The surface that concerns us lies on coenzyme PQQ synthesis protein D (PqqD) from Actinomycetota: a largely hydrophobic set of strands, with the loops and helices beside them. Our starting point was a 90-residue minibinder modelled over that patch.

Target sequence: MARIKDGFVLREVAGQAVVIATGEASEGFHGMVKLNGTGKRIWQGLTEGRTDDDIARDLAQEYGVSPERAAADVREFVEQVREAGFLAS

Starting binder: SLLKKEAKALIRRIMRYPRDFIDELLATEDDEDPELVRKLNAFLDAPDELARRYGYKFKGAGAKKKGKRPGAIIFDADELERLEKELDNQ

Every structure, and every judgment that binding rose, fell or held, was computed rather than measured.

The binder's first two helices lay across target Val13, Val18, Ile20 and Met32, while its strand paired with the backbone of target Met32 and Lys34. Each mutant was built on the best design so far, the incumbent, and every substitution was in the binder.

## Mutant 1

We looked first at p.Lys57Arg, p.Ala72Ile and p.Phe75Tyr, which left predicted binding about the same and were not kept. Binder Ile72 reached beyond alanine's packing partner, target Phe77, to Val33 and Leu35. Binder Tyr75 held target Met32 as phenylalanine had, and position 57 still had no lasting partner.

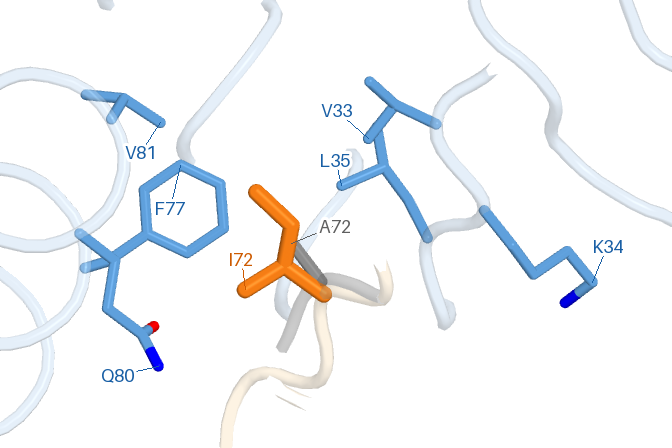
Here is p.Ala72Ile, old side chain gray and new orange, with target residues including Val33, Leu35 and Phe77 in blue. In every panel, a dashed line is a polar contact in that particular model; only those that persist from model to model count as bonds in the text.

## Mutant 2

The predicted effect of p.Arg69Ser, p.Ala72Thr and p.Ile73Trp was weaker engagement than the incumbent's. Position 72 gave up its packing against target Phe77, and binder residues 71 and 73 lost their backbone hydrogen bonds to target Asn36 and Lys34. Loosened strand pairing may explain the decline.

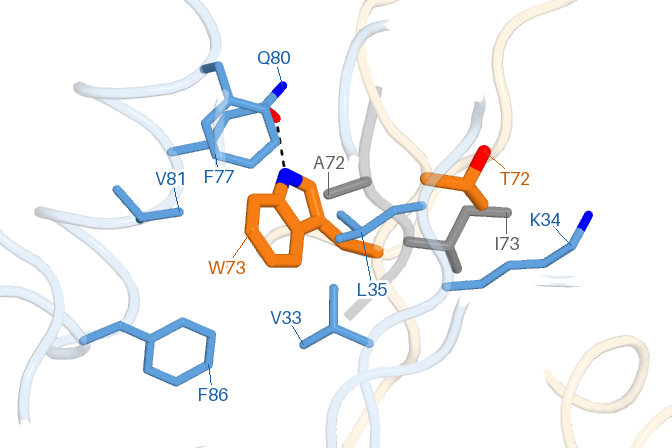
This shows p.Ala72Thr and p.Ile73Trp with target Val33, Lys34, Leu35 and Phe77.

## Mutant 3

For predicted binding, p.Glu29Arg with p.Asp76Leu was severely detrimental. Binder Glu29 had only grazed target Arg11, while Asp76 had rested against target Phe29. The mutant could not be placed reliably, so we had no new contacts to interpret.

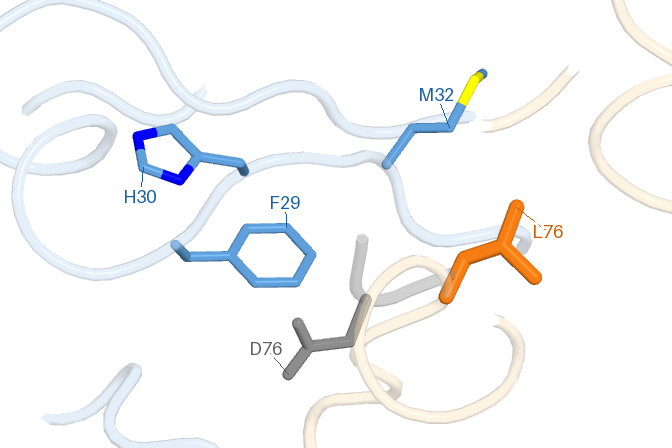
Overlaid on the earlier design's pose, p.Asp76Leu appears with target Phe29, His30 and Met32.

## Mutant 4

With p.Lys59Ile, the binder was expected to bind less readily. Neither side chain held the target steadily from this loop position. Binder Lys68 came near the likewise positive target Arg69, a possible repulsion, but no direct contact explained the loss.

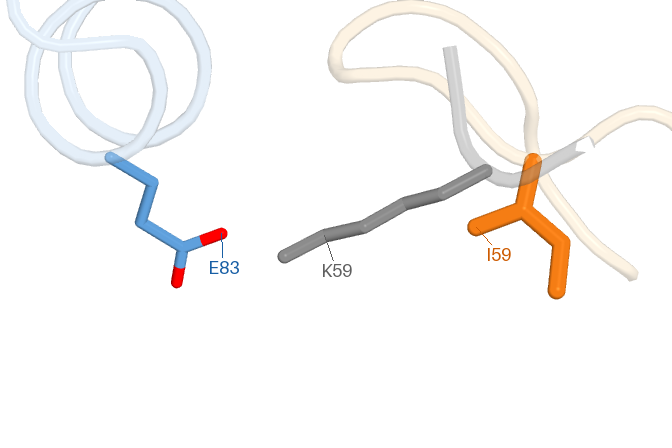
Here p.Lys59Ile is drawn with target Glu83.

## Mutant 5

After p.Leu25Tyr, predicted affinity was diminished. Tyrosine preserved leucine's contacts with target Arg11 and Ile20 and added Val13, but hydrogen bonds to target Ala14 and Gln80 disappeared elsewhere. The larger ring may have nudged the binder out of its seat.

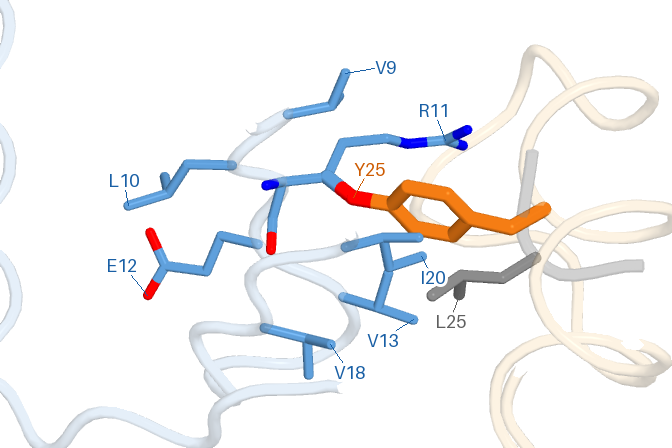
We see p.Leu25Tyr among target Arg11, Val13 and Ile20.

## Mutant 6

Next came p.Pro18Met and p.Ala72Ile, and the predicted call was greatly enhanced binding, making this the incumbent. In the first helix, where proline had lacked a stable partner, Met18 lay against target Gly31 and Met32. Binder Ile72 again reached target Val33, Leu35 and Phe77.

Both plausibly buried more hydrophobic surface, and removing proline may have helped the helix. Neither was tried alone, so the credit belongs to the pair.

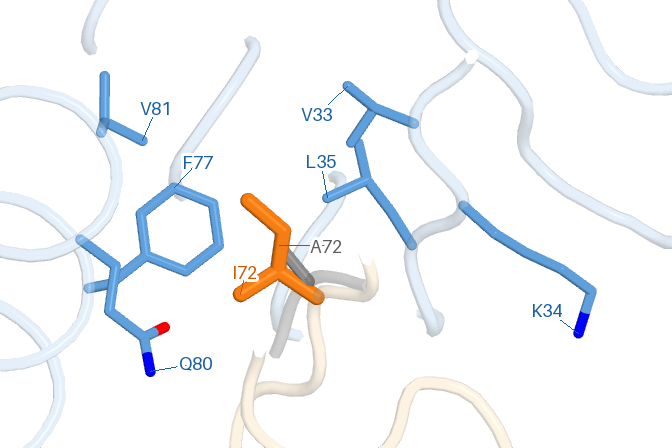
This view places p.Ala72Ile beside target Val33, Leu35 and Phe77.

## Mutant 7

Modelled engagement with p.Ile74Ala was comparable to the incumbent's, and isoleucine stayed. Alanine lost target Phe86 but still touched Phe29, suggesting that this strand position needed little bulk.

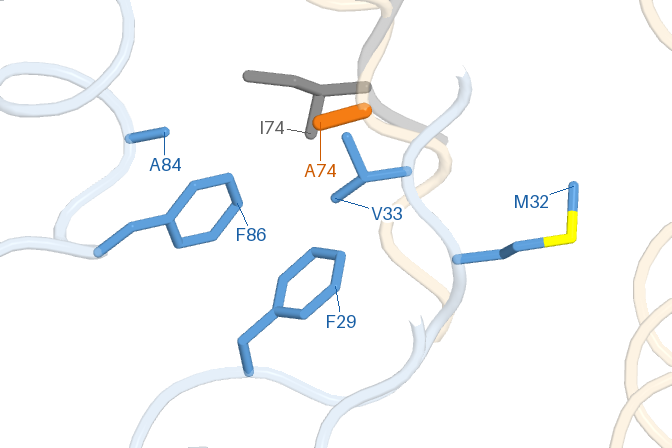
Here is p.Ile74Ala with target Phe29 and Phe86.

## Mutant 8

For computed binding, p.Phe21Tyr was highly detrimental. From the first helix, phenylalanine had nestled against target Val18 and Met32, whereas tyrosine made no persistent contact. The only addition was a hydroxyl, probably costly to bury on such a nonpolar patch.

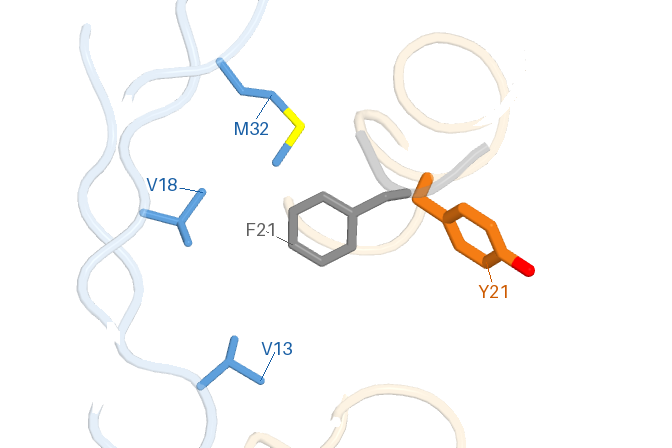
Target Val13, Val18 and Met32 accompany p.Phe21Tyr.

## Mutant 9

Carrying p.Phe21Ile, p.Phe43Trp and p.Lys68Glu, the binder was predicted to bind far less readily. Both phenylalanines had touched target Met32, and neither replacement held the target. Position 68 traded target Tyr63 and Val65 for a salt bridge to target Arg69, apparently too little compensation for the lost packing.

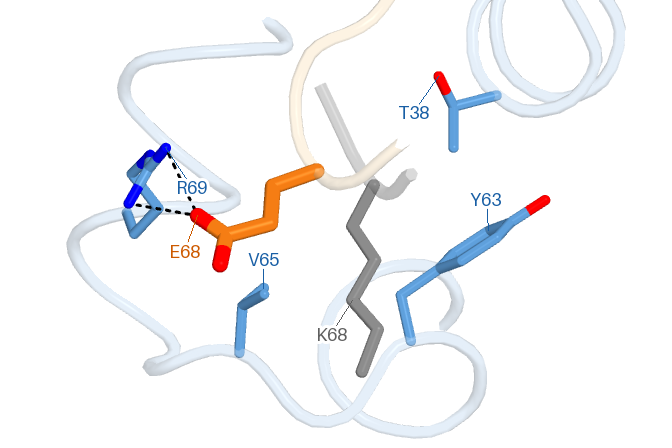
Here p.Lys68Glu appears with target Tyr63, Val65 and Arg69.

## Mutant 10

Predicted affinity fell sharply with p.Phe21Met, p.Leu25Asp and p.Ile72Glu. Binder Met21 kept target Met32 but lost Val18, and binder Asp25 merely brushed target Arg11. Binder Glu72 made a backbone hydrogen bond to target Lys34 without isoleucine's hydrophobic packing, and the whole binder shifted. Charged groups probably suited these greasy sites poorly.

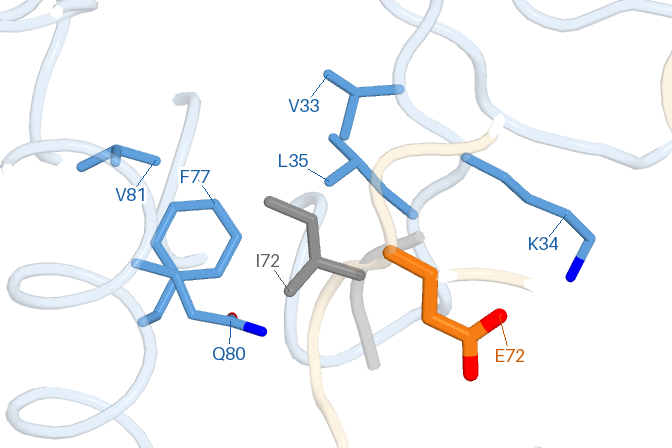
We see p.Ile72Glu with target Val33, Lys34, Leu35 and Phe77.

## Mutant 11

We then looked at p.Leu36Glu, p.Ala61Leu and p.Asp76Lys, predicted to reduce binding greatly. In the second helix, Glu36 lost leucine's contact with target Val13, and elsewhere binder Phe21 came off target Val18 and Met32. Those losses seemingly outweighed the new contacts of binder Leu61 with target Glu76 and Gln80. Binder Lys76 still met target Phe29.

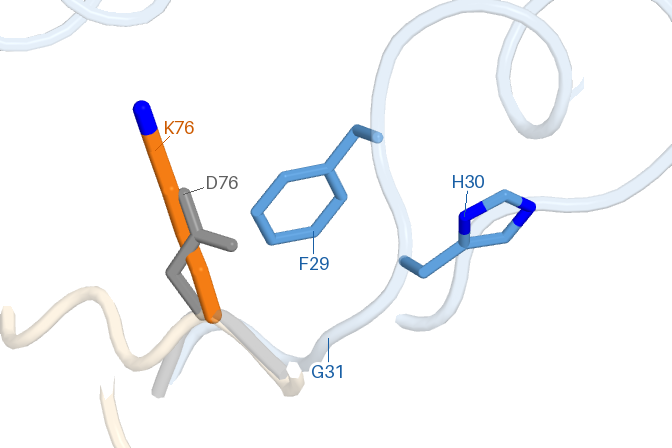
This shows p.Asp76Lys with target Phe29, His30 and Gly31.

## Mutant 12

The computed effect of p.Gly71Ile, p.Ile72Glu and p.Asp78Glu was much weaker engagement. Binder Ile71 took over the hydrophobic site at target Val33, Leu35 and Phe77, while binder Glu72 paired with the backbone of target Lys34, as though the strand had slipped by a residue. The binder moved, and position 78 lost its hydrogen bond to target His30.

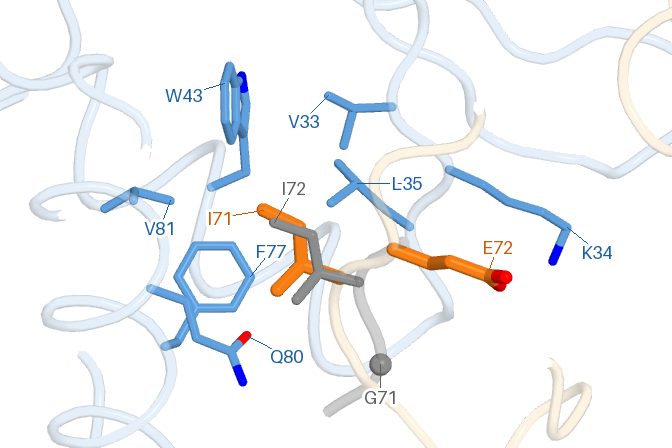
Here are p.Gly71Ile and p.Ile72Glu with target Val33, Lys34, Leu35 and Phe77.

## Mutant 13

For modelled binding, p.Met18Thr, p.Ile22Ser and p.Leu25Gln were very damaging. Binder Thr18 still touched target Gly31 and Met32, but positions 22 and 25, formerly covering target Ile20, let go. This helix face had probably become too polar for the surface beneath it.

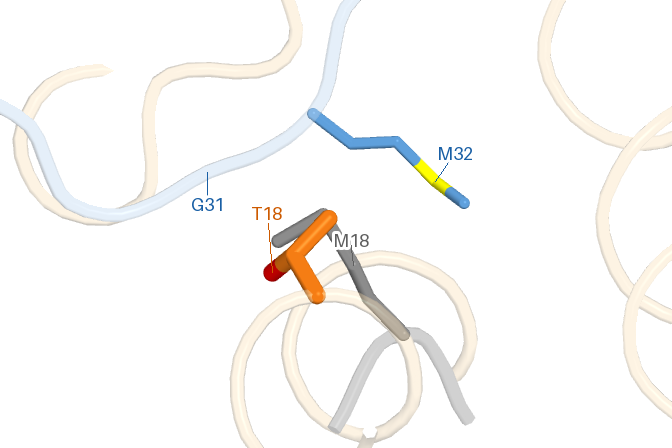
Target Gly31 and Met32 are drawn with p.Met18Thr.

## Mutant 14

Given p.Phe21Tyr, p.Phe43Tyr and p.Pro70Asn, the binder was expected to bind much less readily. Its Tyr43 stayed on target Met32, which its Tyr21 scarcely reached. Binder Asn70 only skimmed the surface where proline had rested on target Thr38, Ile42 and Asp73. Judging by mutant 8, Tyr21 alone could have accounted for the drop.

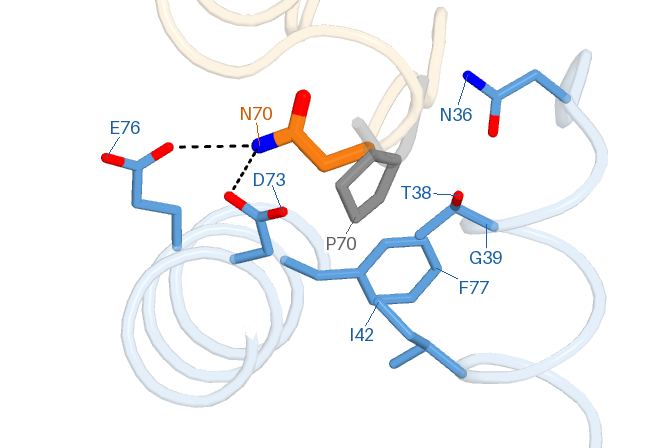
We see p.Pro70Asn with target Thr38, Ile42 and Asp73.

## Mutant 15

With p.Arg69Lys, p.Gly71Pro and p.Phe75Tyr, predicted affinity improved, and all three entered the incumbent. Binder Pro71 and Tyr75 preserved the backbone bonds to target Asn36 and Met32, while binder Lys69 gave up arginine's salt bridge to target Asp73. The contacts offered no clear reason for the gain, though proline may have stiffened the loop in its bound shape.

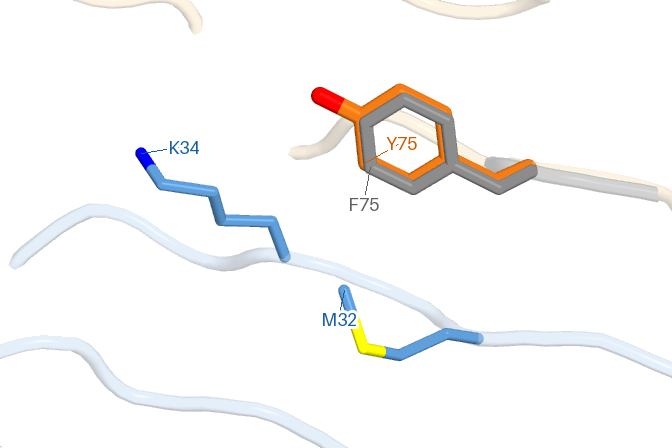
Here is p.Phe75Tyr beside target Met32 and Lys34.

## Mutant 16

We turned to p.Asn41Arg, predicted to do essentially nothing to binding, and it was not kept. Neither residue engaged the target consistently from this spot in the second helix.

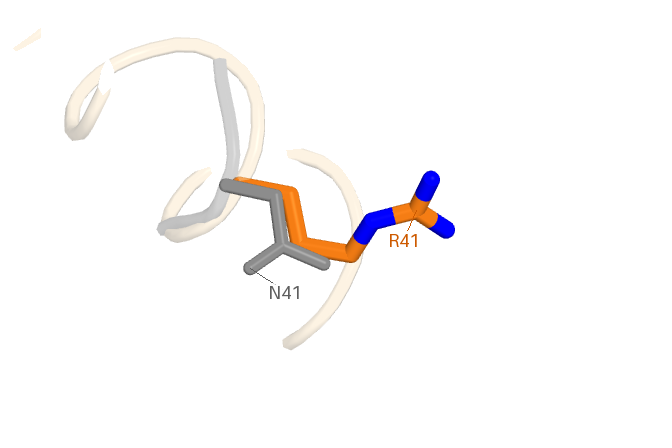
This shows p.Asn41Arg, with no target residue near enough to draw.

## Mutant 17

The predicted effect of p.Pro47Ala was improved engagement, and it joined the incumbent. Neither residue made a lasting target contact, but binder Leu40 gained target Val18 and Met32, while binder Met18 lost the latter. Alanine favors helices, so it may have helped the second helix settle.

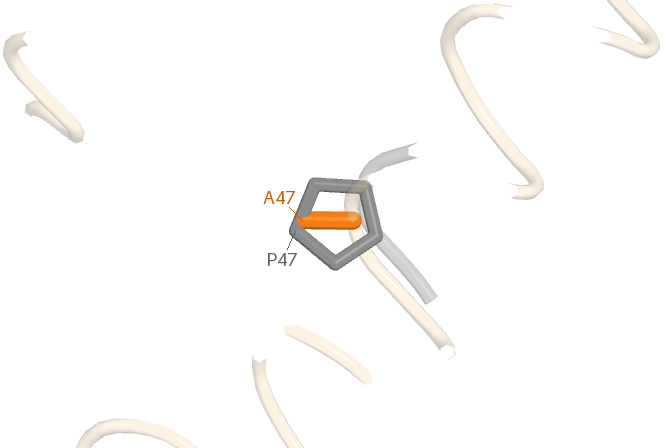
Here is p.Pro47Ala, with no target residue within drawing range.

## What the target asked for

Mutant 17 was the best overall, with a confidently modelled interface and predicted binding far better than the start. It carried p.Pro18Met, p.Pro47Ala, p.Arg69Lys, p.Gly71Pro, p.Ala72Ile and p.Phe75Tyr.

Final binder: SLLKKEAKALIRRIMRYMRDFIDELLATEDDEDPELVRKLNAFLDAADELARRYGYKFKGAGAKKKGKKPPIIIYDADELERLEKELDNQ

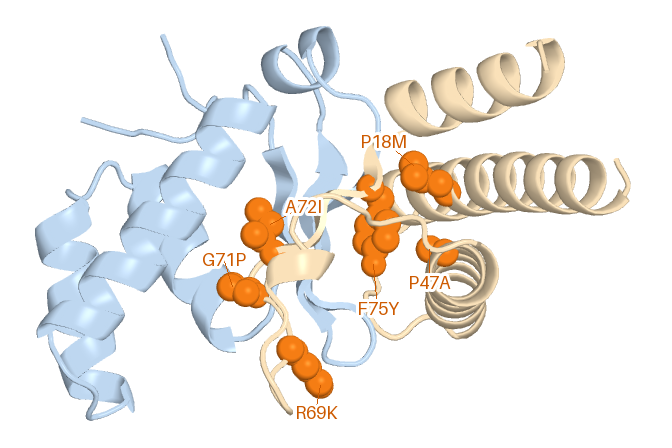
The final complex shows the target in pale blue, the binder in pale orange, and side chains changed from the start as orange spheres.

So what should you take home? The predictions favored a nonpolar helical face: binder Phe21 on target Val18 and Met32, binder Ile22 and Leu25 on target Ile20, and binder Leu36, Leu40 and Phe43 across target Val13 and Met32. They also favored a strand paired with target Met32 and Lys34, its Ile72 reaching target Val33, Leu35 and Phe77. In the binder, Ile72 helped in company with Met18, Pro71 helped alongside Lys69 and Tyr75, and alanine was preferred to proline at 47. Position 74 tolerated a smaller side chain.

The same predictions argued against tyrosine at binder positions 21 and 25. Less directly, from combined substitutions, they disfavored polar or charged residues at 22, 25, 36 and 72, and changes that disturbed the strand's pairing.